# Redesigning an antibody Fv against pyocin activator protein PrtN

The target, PrtN from Xanthomonadales: MGSKSLEQRLLDSLLSNWGYVMGSAGLRQALGFSSQAALRVAIATRRVPFQVFPIEGRKGPFALTHDVADWLASRGAPPEDEKLPPRRNRARQKST

The starting heavy and light chains, each numbered sequentially: VH: EVQLQESGPSLVKPSQTLSLTCSVTGDSSGRDQLSWIRKFPGNKLEYMGYINYRGRTYYHPSLKSRISITRDTSKNQYYLQLNSVTTEDTATYYCASGGLRVWGAGTTVTVSS VL: DIVLTQSPATLSVTPGDSVSLSCRASQSVGKSLHWYQQKSHESPRLLIKYASIRMSGIPSRFSGSGSGTDFTLSINSVETEDFGMYFCQQSYETPYTFGGGTKLEIK

Predicted structure:
């Protein structure tokens, strides 16, 4: 068995957590936004580099999970444990 | 809008080190993964490895003992070093960024006595 | 290593024909199979990612399909600018590998 690529592990994780279409909660978490308002601002200002679309009757923005994975992988995102920027609702730390 | 350009010698003697530079210009986030790929005579492509924005590298296992990919963030340049070349390393070398979305023009390197 | 086998090696067609190019993987790569075009004297150009996602700026006559081991790139009504080499590439497993290519040429 060969070694799954870091790109593939990222895609598998996103698909497992969110399926083929990611809504606002998944997008916020995967992209590291601290709030829905921050995500909406990023979408409105075109700072999200993949297509985001509405679904009639459903709340929030949506994106194809493969588009999200493709963008994250193209940036060399960390493999597993590290959070994606800019997800910083926990600024520094509170331990000494 | 990102542009990539490879540069370096077109002829290298066997047993020497091949050194290439990839210069990145245009509107880049500075966070894209940079890959090296080569195309042998006969249209065979080989993915050689990458370096990401944090400096982590990946190398093709068959090259791992003699390849090095590095970067100079102040110059927005990336470097490929391939040691102990043989005629089998004759190829056109490309750099590519963004998950292979943007490729440089390529530079042909011949390894010959 | 995952071997990608492209067929046919050469495909001779007249502009206006519709064609299908095949890429077969030696083991499953899920949907992590991508298609590139390389015209004479140019660098490769990404056409399709993840089997079926057409990249921005790529004409709608190009489409991709498949999953697992069998993948197809389809070109509806080939235009003169489409002649050149086509390569598939997998990103499921390291080392990443490319197919041997299909040359699309004018009959």
């Amino acid at each position: 068995m060969g070694s799954k690529s870091l790109e593939q592990r990222l895609l598998d994780s996103l698909l497992s957590n969110w399926g083929y279409v990611m809504g606002s909660a998944g997008l916020r978490q995967a992209l590291g936004f601290s709030s829905q308002a921050a995500l909406r601002v990023a979408i409105a200002t075109r700072r999200v580099p993949f297509q985001v679309f509405p679904i009639e009757g459903r709340k929030g923005p949506f994106a194809l999970t493969h588009d999200v994975a493709d963008w994250l992988a193209s940036r060399g995102a960390p493999p597993e444990d590290e959070k994606l920027p800019p997800r910083r609702n926990r600024a520094r730390q509170k331990s000494t | 809008e990102v542009q990539l350009q490879e540069s370096g010698p077109s002829l290298v003697k066997p047993s020497q080190t091949l050194s290439l530079t990839c210069s990145v210009t245009g509107d880049s986030s500075g966070r894209d993964q940079l890959s090296w790929i080569r195309k042998f005579p006969g249209n065979k492509l080989e993915y050689m490895g990458y370096i990401n924005y944090r400096g982590r590298t990946y190398y093709h296992p068959s090259l791992k003992s003699r390849i090095s990919i590095t970067r100079d963030t102040s110059k927005n340049q990336y470097y490929l070093q391939l040691n102990s070349v043989t005629t089998e390393d004759t190829a056109t070398y490309y750099c590519a960024s963004g998950g292979l979305r943007v490729w440089g023009a390529g530079t042909t390197v011949t390894v010959s006595s | 290593d995952i071997v990608l086998t492209q067929s046919p090696a050469t495909l001779s067609v007249t502009p206006g024909d519709s064609v299908s190019l095949s890429c077969r993987a030696s083991q499953s790569v899920g949907k992590s199979l991508h298609w590139y075009q390389q015209k004479s004297h140019e660098s490769p150009r990404l056409l399709i990612k993840y089997a079926s996602i057409r990249m921005s700026g790529i004409p709608s006559r190009f489409s991709g399909s498949g999953s697992g081991t069998d993948f197809t790139l389809s070109i509806n009504s080939v235009e003169t600018e489409d002649f050149g080499m086509y390569f598939c590439q997998q990103s499921y497993e390291t080392p990443y590998t490319f197919g041997g290519g299909t040359k699309l040429e004018i009959k």

Nothing here is measured at the bench: every structure and every effect on binding is a computed prediction.

## 1. Heavy p.Tyr53Arg + heavy p.Arg101Ser

Think of this pair as a large predicted downgrade to binding. Heavy Tyr53 in CDR-H2 grazes the target's Arg75, Gly76 and Pro78, while Arg101 in CDR-H3 forms a salt bridge with target Asp70. The variant has no reliable pose. Placing a positive charge near Arg75 and removing Asp70's partner could both hurt. The starting sequence remains the working design.

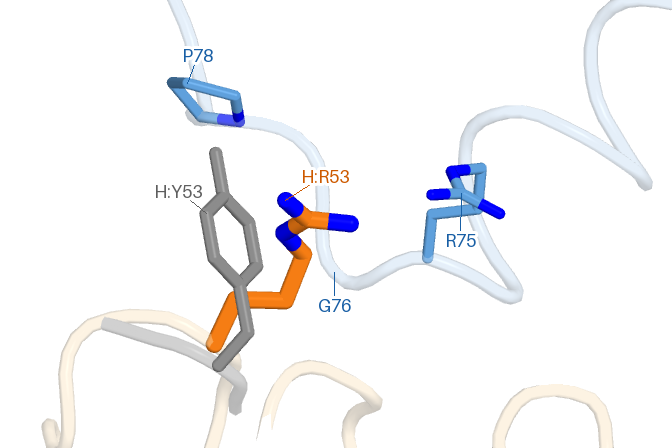
Heavy p.Tyr53Arg overlaid on the earlier pose, with the old side chain gray, the new one orange, and target Arg75, Gly76 and Pro78 blue. Dashes in these pictures mark polar contacts in a single prediction; a bond that most other predictions lack is treated as absent in the text.

## 2. Heavy p.Ser29Gly + light p.Ser32Asn

With these changes, predicted association with the target deteriorates sharply. Heavy Ser29 in CDR-H1 hydrogen-bonds to target Arg75, and light Ser32 in CDR-L1 to target Gln8. Glycine has no hydroxyl to offer, and asparagine may be too long for the serine's place, but no dependable pose emerges to show which matters.

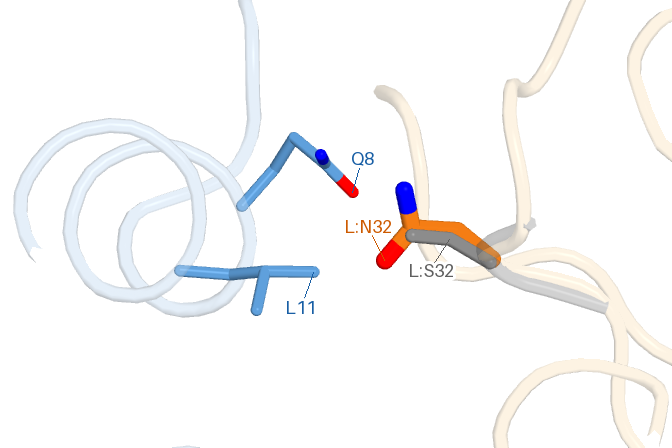
Light p.Ser32Asn overlaid on the earlier pose, near target Gln8 and Leu11.

## 3. Heavy p.Gln33Arg + light p.Thr94Asn

This variant is a keeper, predicted to bind better. Heavy Gln33 in CDR-H1 makes a backbone hydrogen bond with target Ser74 and rests on Gly76. Arginine instead forms a salt bridge with Glu7, bonds to the Ala73 backbone and leans on Ser74. In CDR-L3, Asn94 retains threonine's backbone pairing with target Ser3 and its packing on Ser5, but loses a further bond to Ser3.

As the pose shifts, light Tyr50 moves its hydrogen bond from Glu7 to Asp70, light Lys49 leaves Asp70, and light Tyr96 settles against Glu7. The new charge pair is a plausible source of the gain, though neither change is tested alone. Both enter the working design.

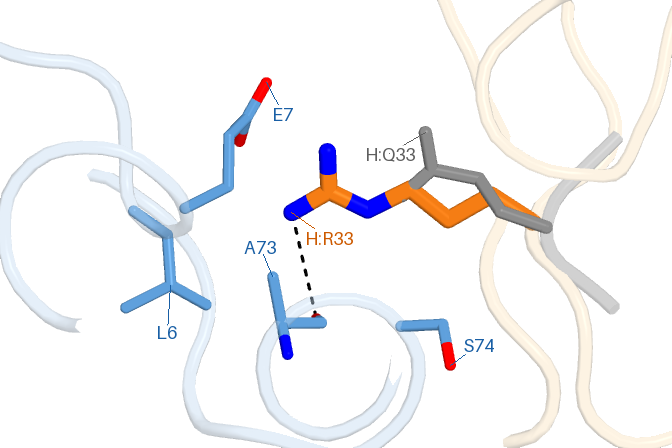
Heavy p.Gln33Arg near target Glu7, Ala73 and Ser74, with the old binder overlaid on the new pose.

## 4. Heavy p.Arg56Ile + light p.Tyr50Asn

This variant is predicted to bind less avidly than the working design. Neither residue at heavy 56, in CDR-H2, holds a lasting contact. Light Tyr50 in CDR-L2 lies against target Leu11, His66 and Asp70, and asparagine preserves only the hydrogen bond to Asp70. The ring's packing is probably missed, despite new contacts with Ser5, Arg75 and Gly76 in the shifted pose.

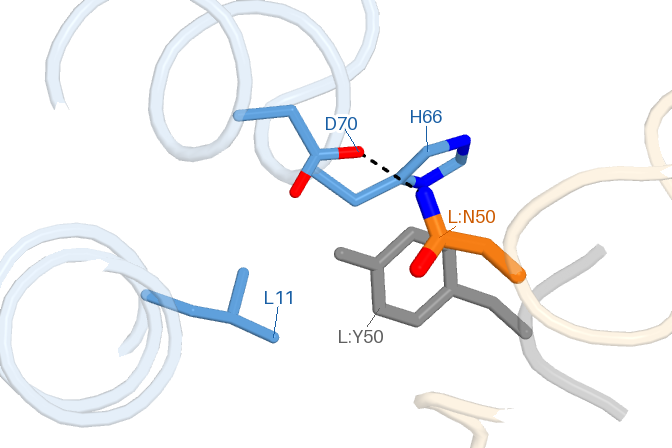
Light p.Tyr50Asn near target Leu11, His66 and Asp70.

## 5. Heavy p.Tyr50His + light p.Tyr92Ser

Count these changes as a downgrade to modelled binding. Heavy Tyr50 in CDR-H2 hydrogen-bonds to target Glu82, a link histidine loses. In CDR-L3, Ser92 keeps the backbone pairing with target Ser5 but gives up tyrosine's packing against Lys4 and Gln8. The pose moves, and either loss could be responsible.

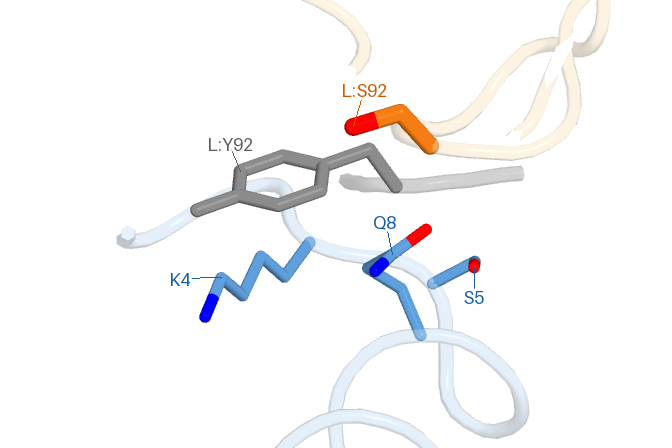
Light p.Tyr92Ser near target Lys4, Ser5 and Gln8.

## 6. Heavy p.Thr57Asn + light p.Tyr92Thr

Here the computed association deteriorates greatly. Heavy Thr57 in CDR-H2 only brushes target Lys83, and asparagine finds no stable partner. Light Thr92 holds on to Ser5 and Gln8 but no longer covers Lys4, while light Ile53 meets target His66 in the shifted pose. These modest differences do not explain so large a fall.

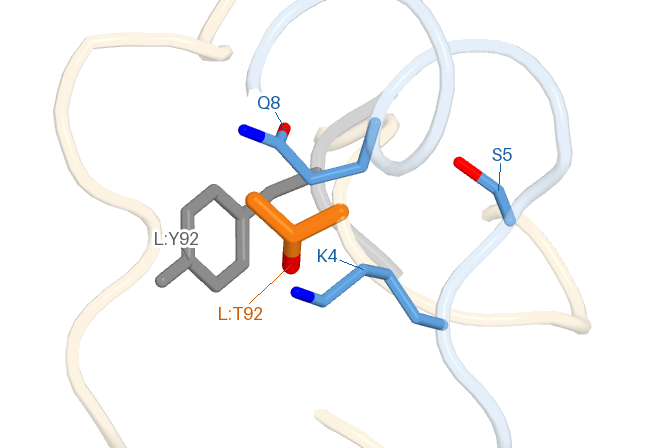
Light p.Tyr92Thr near target Lys4, Ser5 and Gln8.

## 7. Heavy p.Arg31Gln + light p.Ser91Asn

This variant is expected to bind better, making it a keeper. Heavy Arg31 in CDR-H1 skims target Ser74 and Arg75, whereas glutamine hydrogen-bonds to Arg75. Light Asn91 in CDR-L3 keeps serine's backbone bond to target Ser5 and adds a hydrogen bond and packing with Glu7. The pose adjusts, bringing heavy Arg33 against Ala73.

Neutral amides seem well suited to both sites: one replaces a like charge beside Arg75, and the other can donate a hydrogen bond to an acid. Their separate shares are unknown, and both join the working design.

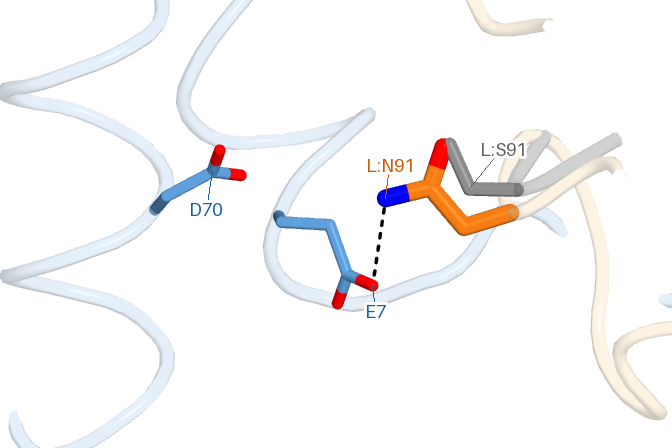
Light p.Ser91Asn near target Glu7 and Asp70.

## 8. Heavy p.Tyr53Thr + light p.Glu93Met

This variant is predicted to bind about as well as the working design. Heavy Tyr53 now rests on target Arg75, which threonine scarcely reaches. In CDR-L3, Met93 lies against target Gly2 and Ser3 just as glutamate does, suggesting that this contact needs no negative charge. Neither change is carried forward.

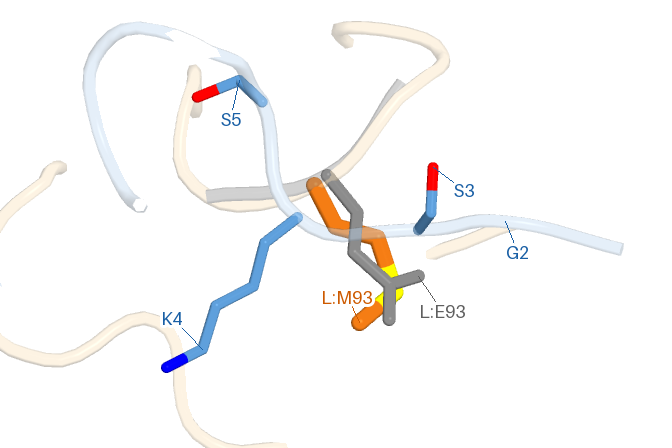
Light p.Glu93Met near target Gly2, Ser3, Lys4 and Ser5.

## 9. Heavy p.Asp32Ala + light p.Glu93Met

Think of this combination as a predicted downgrade. Light Met93 again preserves the contacts with target Gly2 and Ser3, and heavy position 32 in CDR-H1 only grazes target Ser74 with either residue. Since methionine appears tolerated in variant 8, alanine is the likelier cause. The pose shifts, but the contacts offer no explanation.

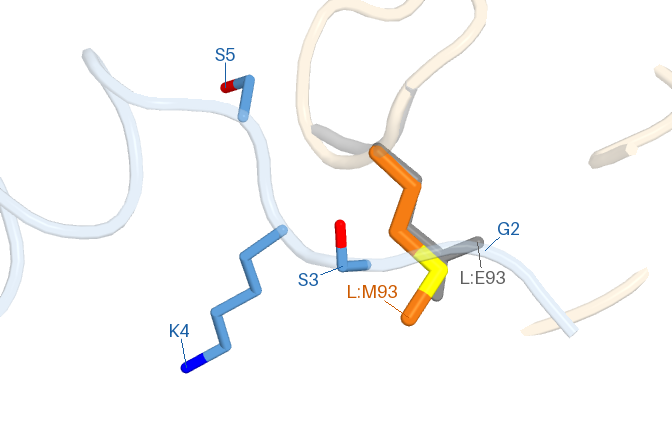
Light p.Glu93Met beside target residues Gly2 to Ser5.

## 10. Heavy p.Asp32Glu + light p.Asn91Asp

With this pair, modelled association falls steeply, and no credible pose remains. Heavy Asp32 has little target contact to lose, but light Asn91 hydrogen-bonds to target Glu7. Aspartate replaces that donor with a negative charge facing another acid. Repulsion is a reasonable inference, although the longer heavy Glu32 may contribute.

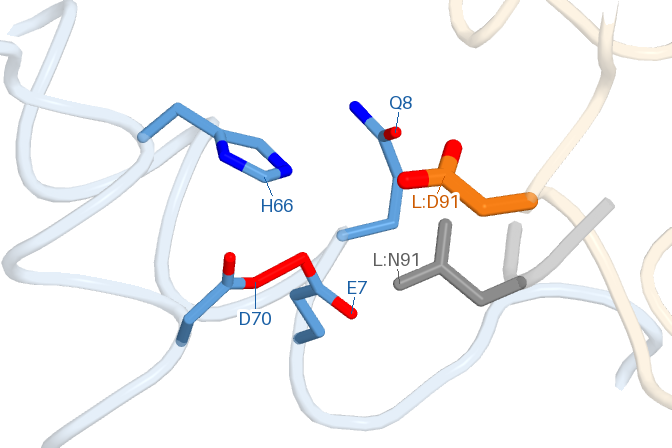
Light p.Asn91Asp near target Glu7, Gln8, His66 and Asp70.

## 11. Heavy p.Arg33Gly + light p.Ser32Met

This variant is one to drop, with far weaker predicted binding. Glycine removes the heavy-chain side chain that links target Glu7 to Ala73 and Ser74. Methionine puts a larger, nonpolar group where light Ser32 bonds to target Gln8. Either could account for the lack of a trustworthy pose.

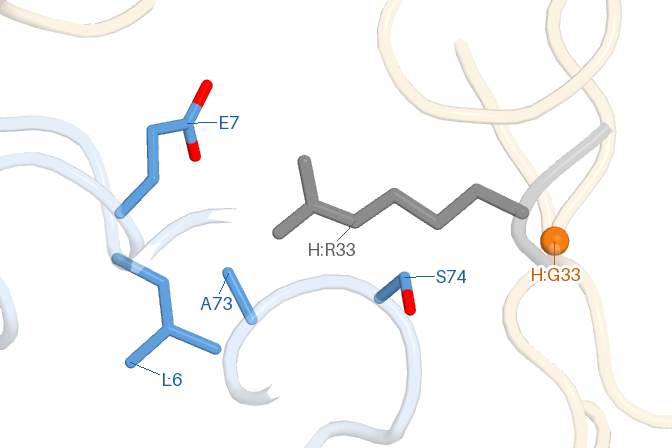
Heavy p.Arg33Gly overlaid on the earlier pose, near target Glu7, Ala73 and Ser74.

## 12. Light p.Tyr50Glu + light p.Tyr92His

This variant is expected to bind far less avidly than the working design, and its placement is uncertain. Light Tyr50 covers target His66 and hydrogen-bonds to Asp70, so glutamate would both remove a ring and bring like charges together. Histidine at light 92 is aromatic, but may be too small to reproduce tyrosine's fit against target Lys4 and Gln8.

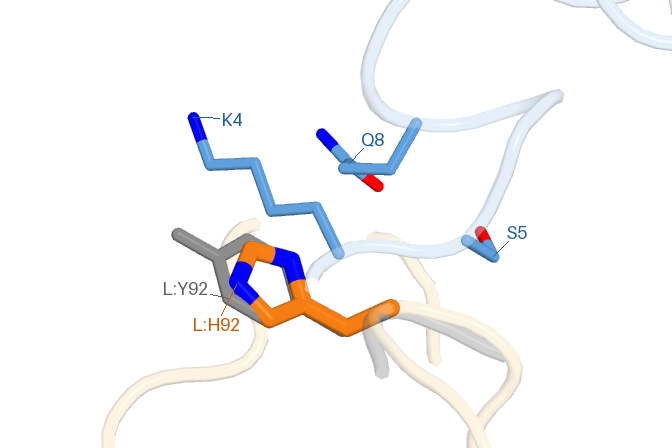
Light p.Tyr92His overlaid on the earlier pose, near target Lys4, Ser5 and Gln8.

## 13. Heavy p.Tyr53Gly + light p.Tyr92Val

These changes amount to a downgrade in computed binding. Heavy Gly53 gives up the packing on target Arg75. Light Val92 retains Gln8 and adds a backbone bond to Ser5, but loses Lys4. Heavy Arg33 also gains a backbone bond to target Ser74 as the pose moves. The added bonds apparently cannot make up for the missing rings.

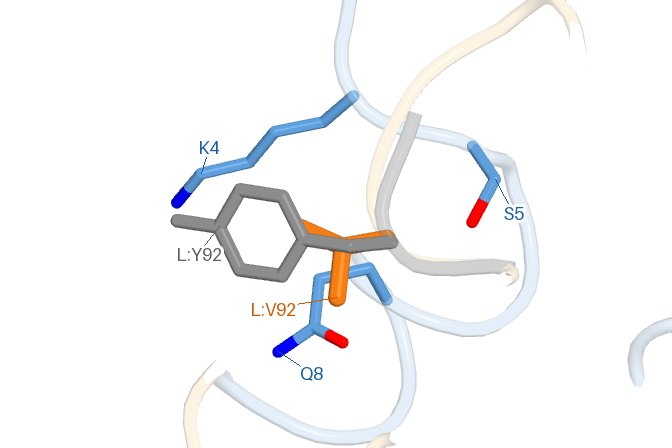
Light p.Tyr92Val near target Lys4, Ser5 and Gln8.

## 14. Heavy p.Gln31Ser + light p.Asn94Arg

With these changes, association is predicted to weaken. Heavy Ser31 loses glutamine's hydrogen bond to target Arg75, probably for lack of reach. Light Arg94 makes the same contacts with Ser3 and Ser5 as asparagine. In the altered pose, light Tyr96 meets Ser5, but heavy Arg33 loses its bond to Ala73. The visible losses are on the heavy chain, though either change could cause the shift.

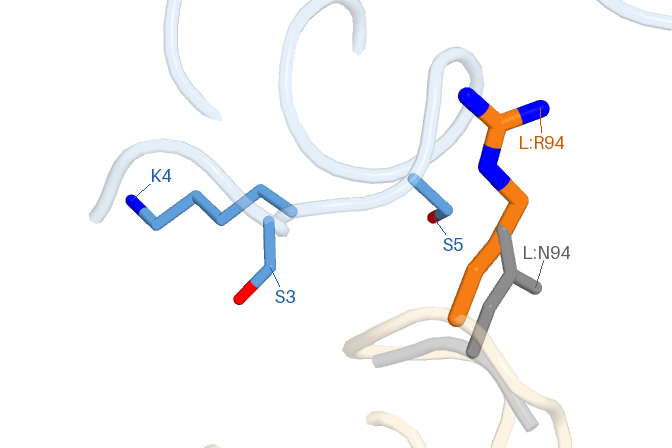
Light p.Asn94Arg near target Ser3, Lys4 and Ser5.

## 15. Light p.Ser32Gly + light p.Tyr92Lys

This variant is a drop, predicted to bind much worse. Light Gly32 cannot make serine's hydrogen bond to target Gln8. Light Lys92 keeps Ser5 and Gln8 but loses Lys4, whose charge may repel it. The disruption spreads to target Glu7, which loses its bond from light Asn91 and its packing with light Tyr96 as the pose shifts.

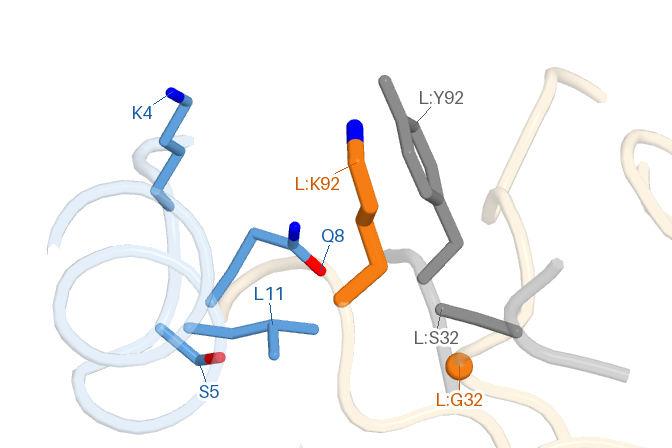
Light p.Ser32Gly + light p.Tyr92Lys near target Lys4, Ser5, Gln8 and Leu11.

## 16. Light p.Tyr92Thr + light p.Glu93Arg

This variant is modelled as binding less avidly than the working design. In a shifted pose, light Thr92 gains a hydrogen bond to target Gln8 but leaves Lys4. Light Arg93 bonds to the Gly2 backbone and lies against Ser3 and Lys4. The new bonds may be outweighed by the lost ring, or by a positive charge beside Lys4.

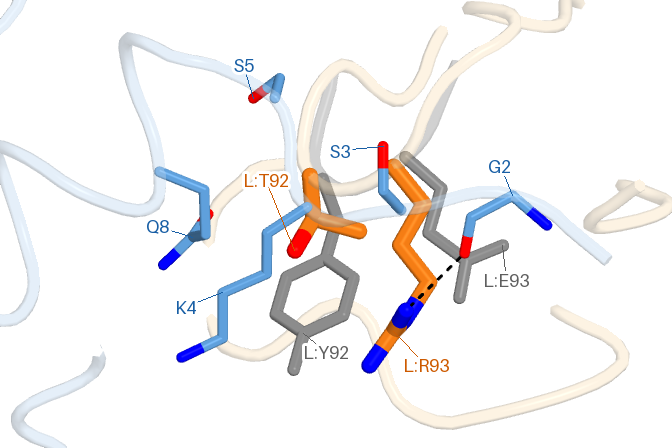
Light p.Tyr92Thr + light p.Glu93Arg near target Gly2, Ser3, Lys4, Ser5 and Gln8.

## 17. Heavy p.Arg33His + light p.Ser32Tyr

Think of this pair as a major predicted downgrade, with no convincing pose. Histidine is shorter than heavy Arg33 and mostly uncharged, so it is unlikely to sustain the salt bridge to target Glu7. Tyrosine retains a hydroxyl at light 32, but its bulk may prevent serine's close approach to target Gln8.

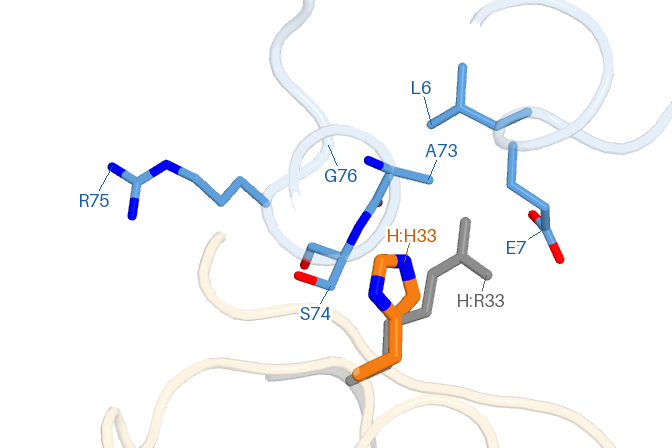
Heavy p.Arg33His overlaid on the earlier pose, near target Glu7, Ala73, Ser74 and Arg75.

## 18. Heavy p.Arg56Ser + light p.Ser32Pro

With these changes, computed association deteriorates. Heavy 56 has no persistent contact before or after. Light Pro32 lacks serine's hydroxyl and only brushes target Gln8, while light Lys49 slips off target His66 as the pose moves. The lost hydrogen bond is the most direct explanation, though an indirect role for heavy Arg56 remains possible.

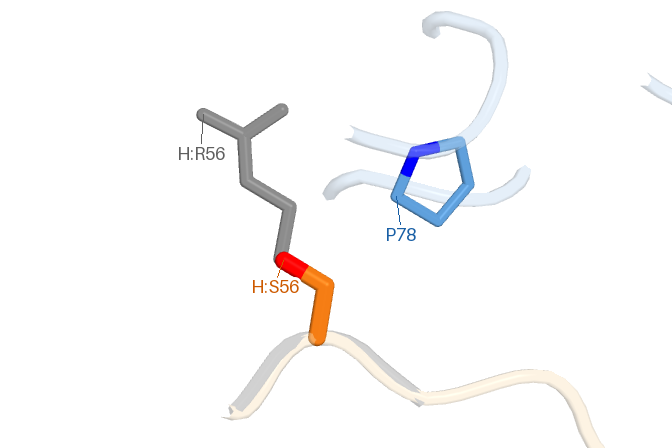
Heavy p.Arg56Ser near target Pro78, with the old binder overlaid on the new pose.

## The final design

Variant 7 is the best overall, carrying heavy p.Arg31Gln + heavy p.Gln33Arg + light p.Ser91Asn + light p.Thr94Asn. It is predicted to bind far better than the start, with moderate confidence in the modelled interface.

Its sequence: VH: EVQLQESGPSLVKPSQTLSLTCSVTGDSSGQDRLSWIRKFPGNKLEYMGYINYRGRTYYHPSLKSRISITRDTSKNQYYLQLNSVTTEDTATYYCASGGLRVWGAGTTVTVSS VL: DIVLTQSPATLSVTPGDSVSLSCRASQSVGKSLHWYQQKSHESPRLLIKYASIRMSGIPSRFSGSGSGTDFTLSINSVETEDFGMYFCQQNYENPYTFGGGTKLEIK

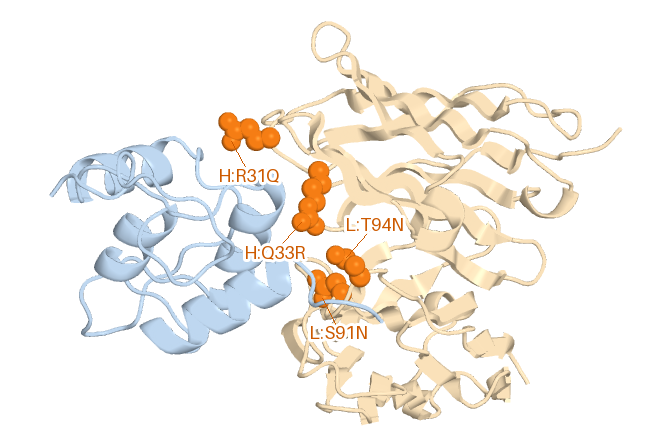
The final complex, with the target pale blue, the binder pale orange, and side chains that differ from the start as orange spheres.

## What PrtN wants from a binder

Every variant pairs two changes, so preferences at single positions are inferences.

The predictions favor surrounding target Glu7 with a long positive side chain and neutral hydrogen-bond donors. Heavy Arg33 supplies the charge while also holding Ala73 and Ser74, and light Asn91 and Tyr96 supply the donors. Target Arg75 appears to suit a neutral polar partner with enough reach, such as heavy Gln31.

Along the target's N-terminal stretch, the predictions favor backbone pairing from light 91, 92 and 94, tyrosine at light 92 against Lys4 and Gln8, and a small hydroxyl at light 32 for Gln8. Every variant replacing light Tyr92 or Ser32 fares worse. On the helix bearing His66 and Asp70, light Tyr50 provides both a ring and a hydrogen bond, while the framework residue light Lys49 touches His66 and forms a salt bridge with Asp67.

Light 93 and heavy 53 seem more forgiving, accepting methionine and threonine together. The predictions argue against acids facing Glu7 or Asp70, positive charges beside Lys4 or Arg75, shortening heavy Arg33, and trading the light chain's contacting tyrosines for smaller side chains.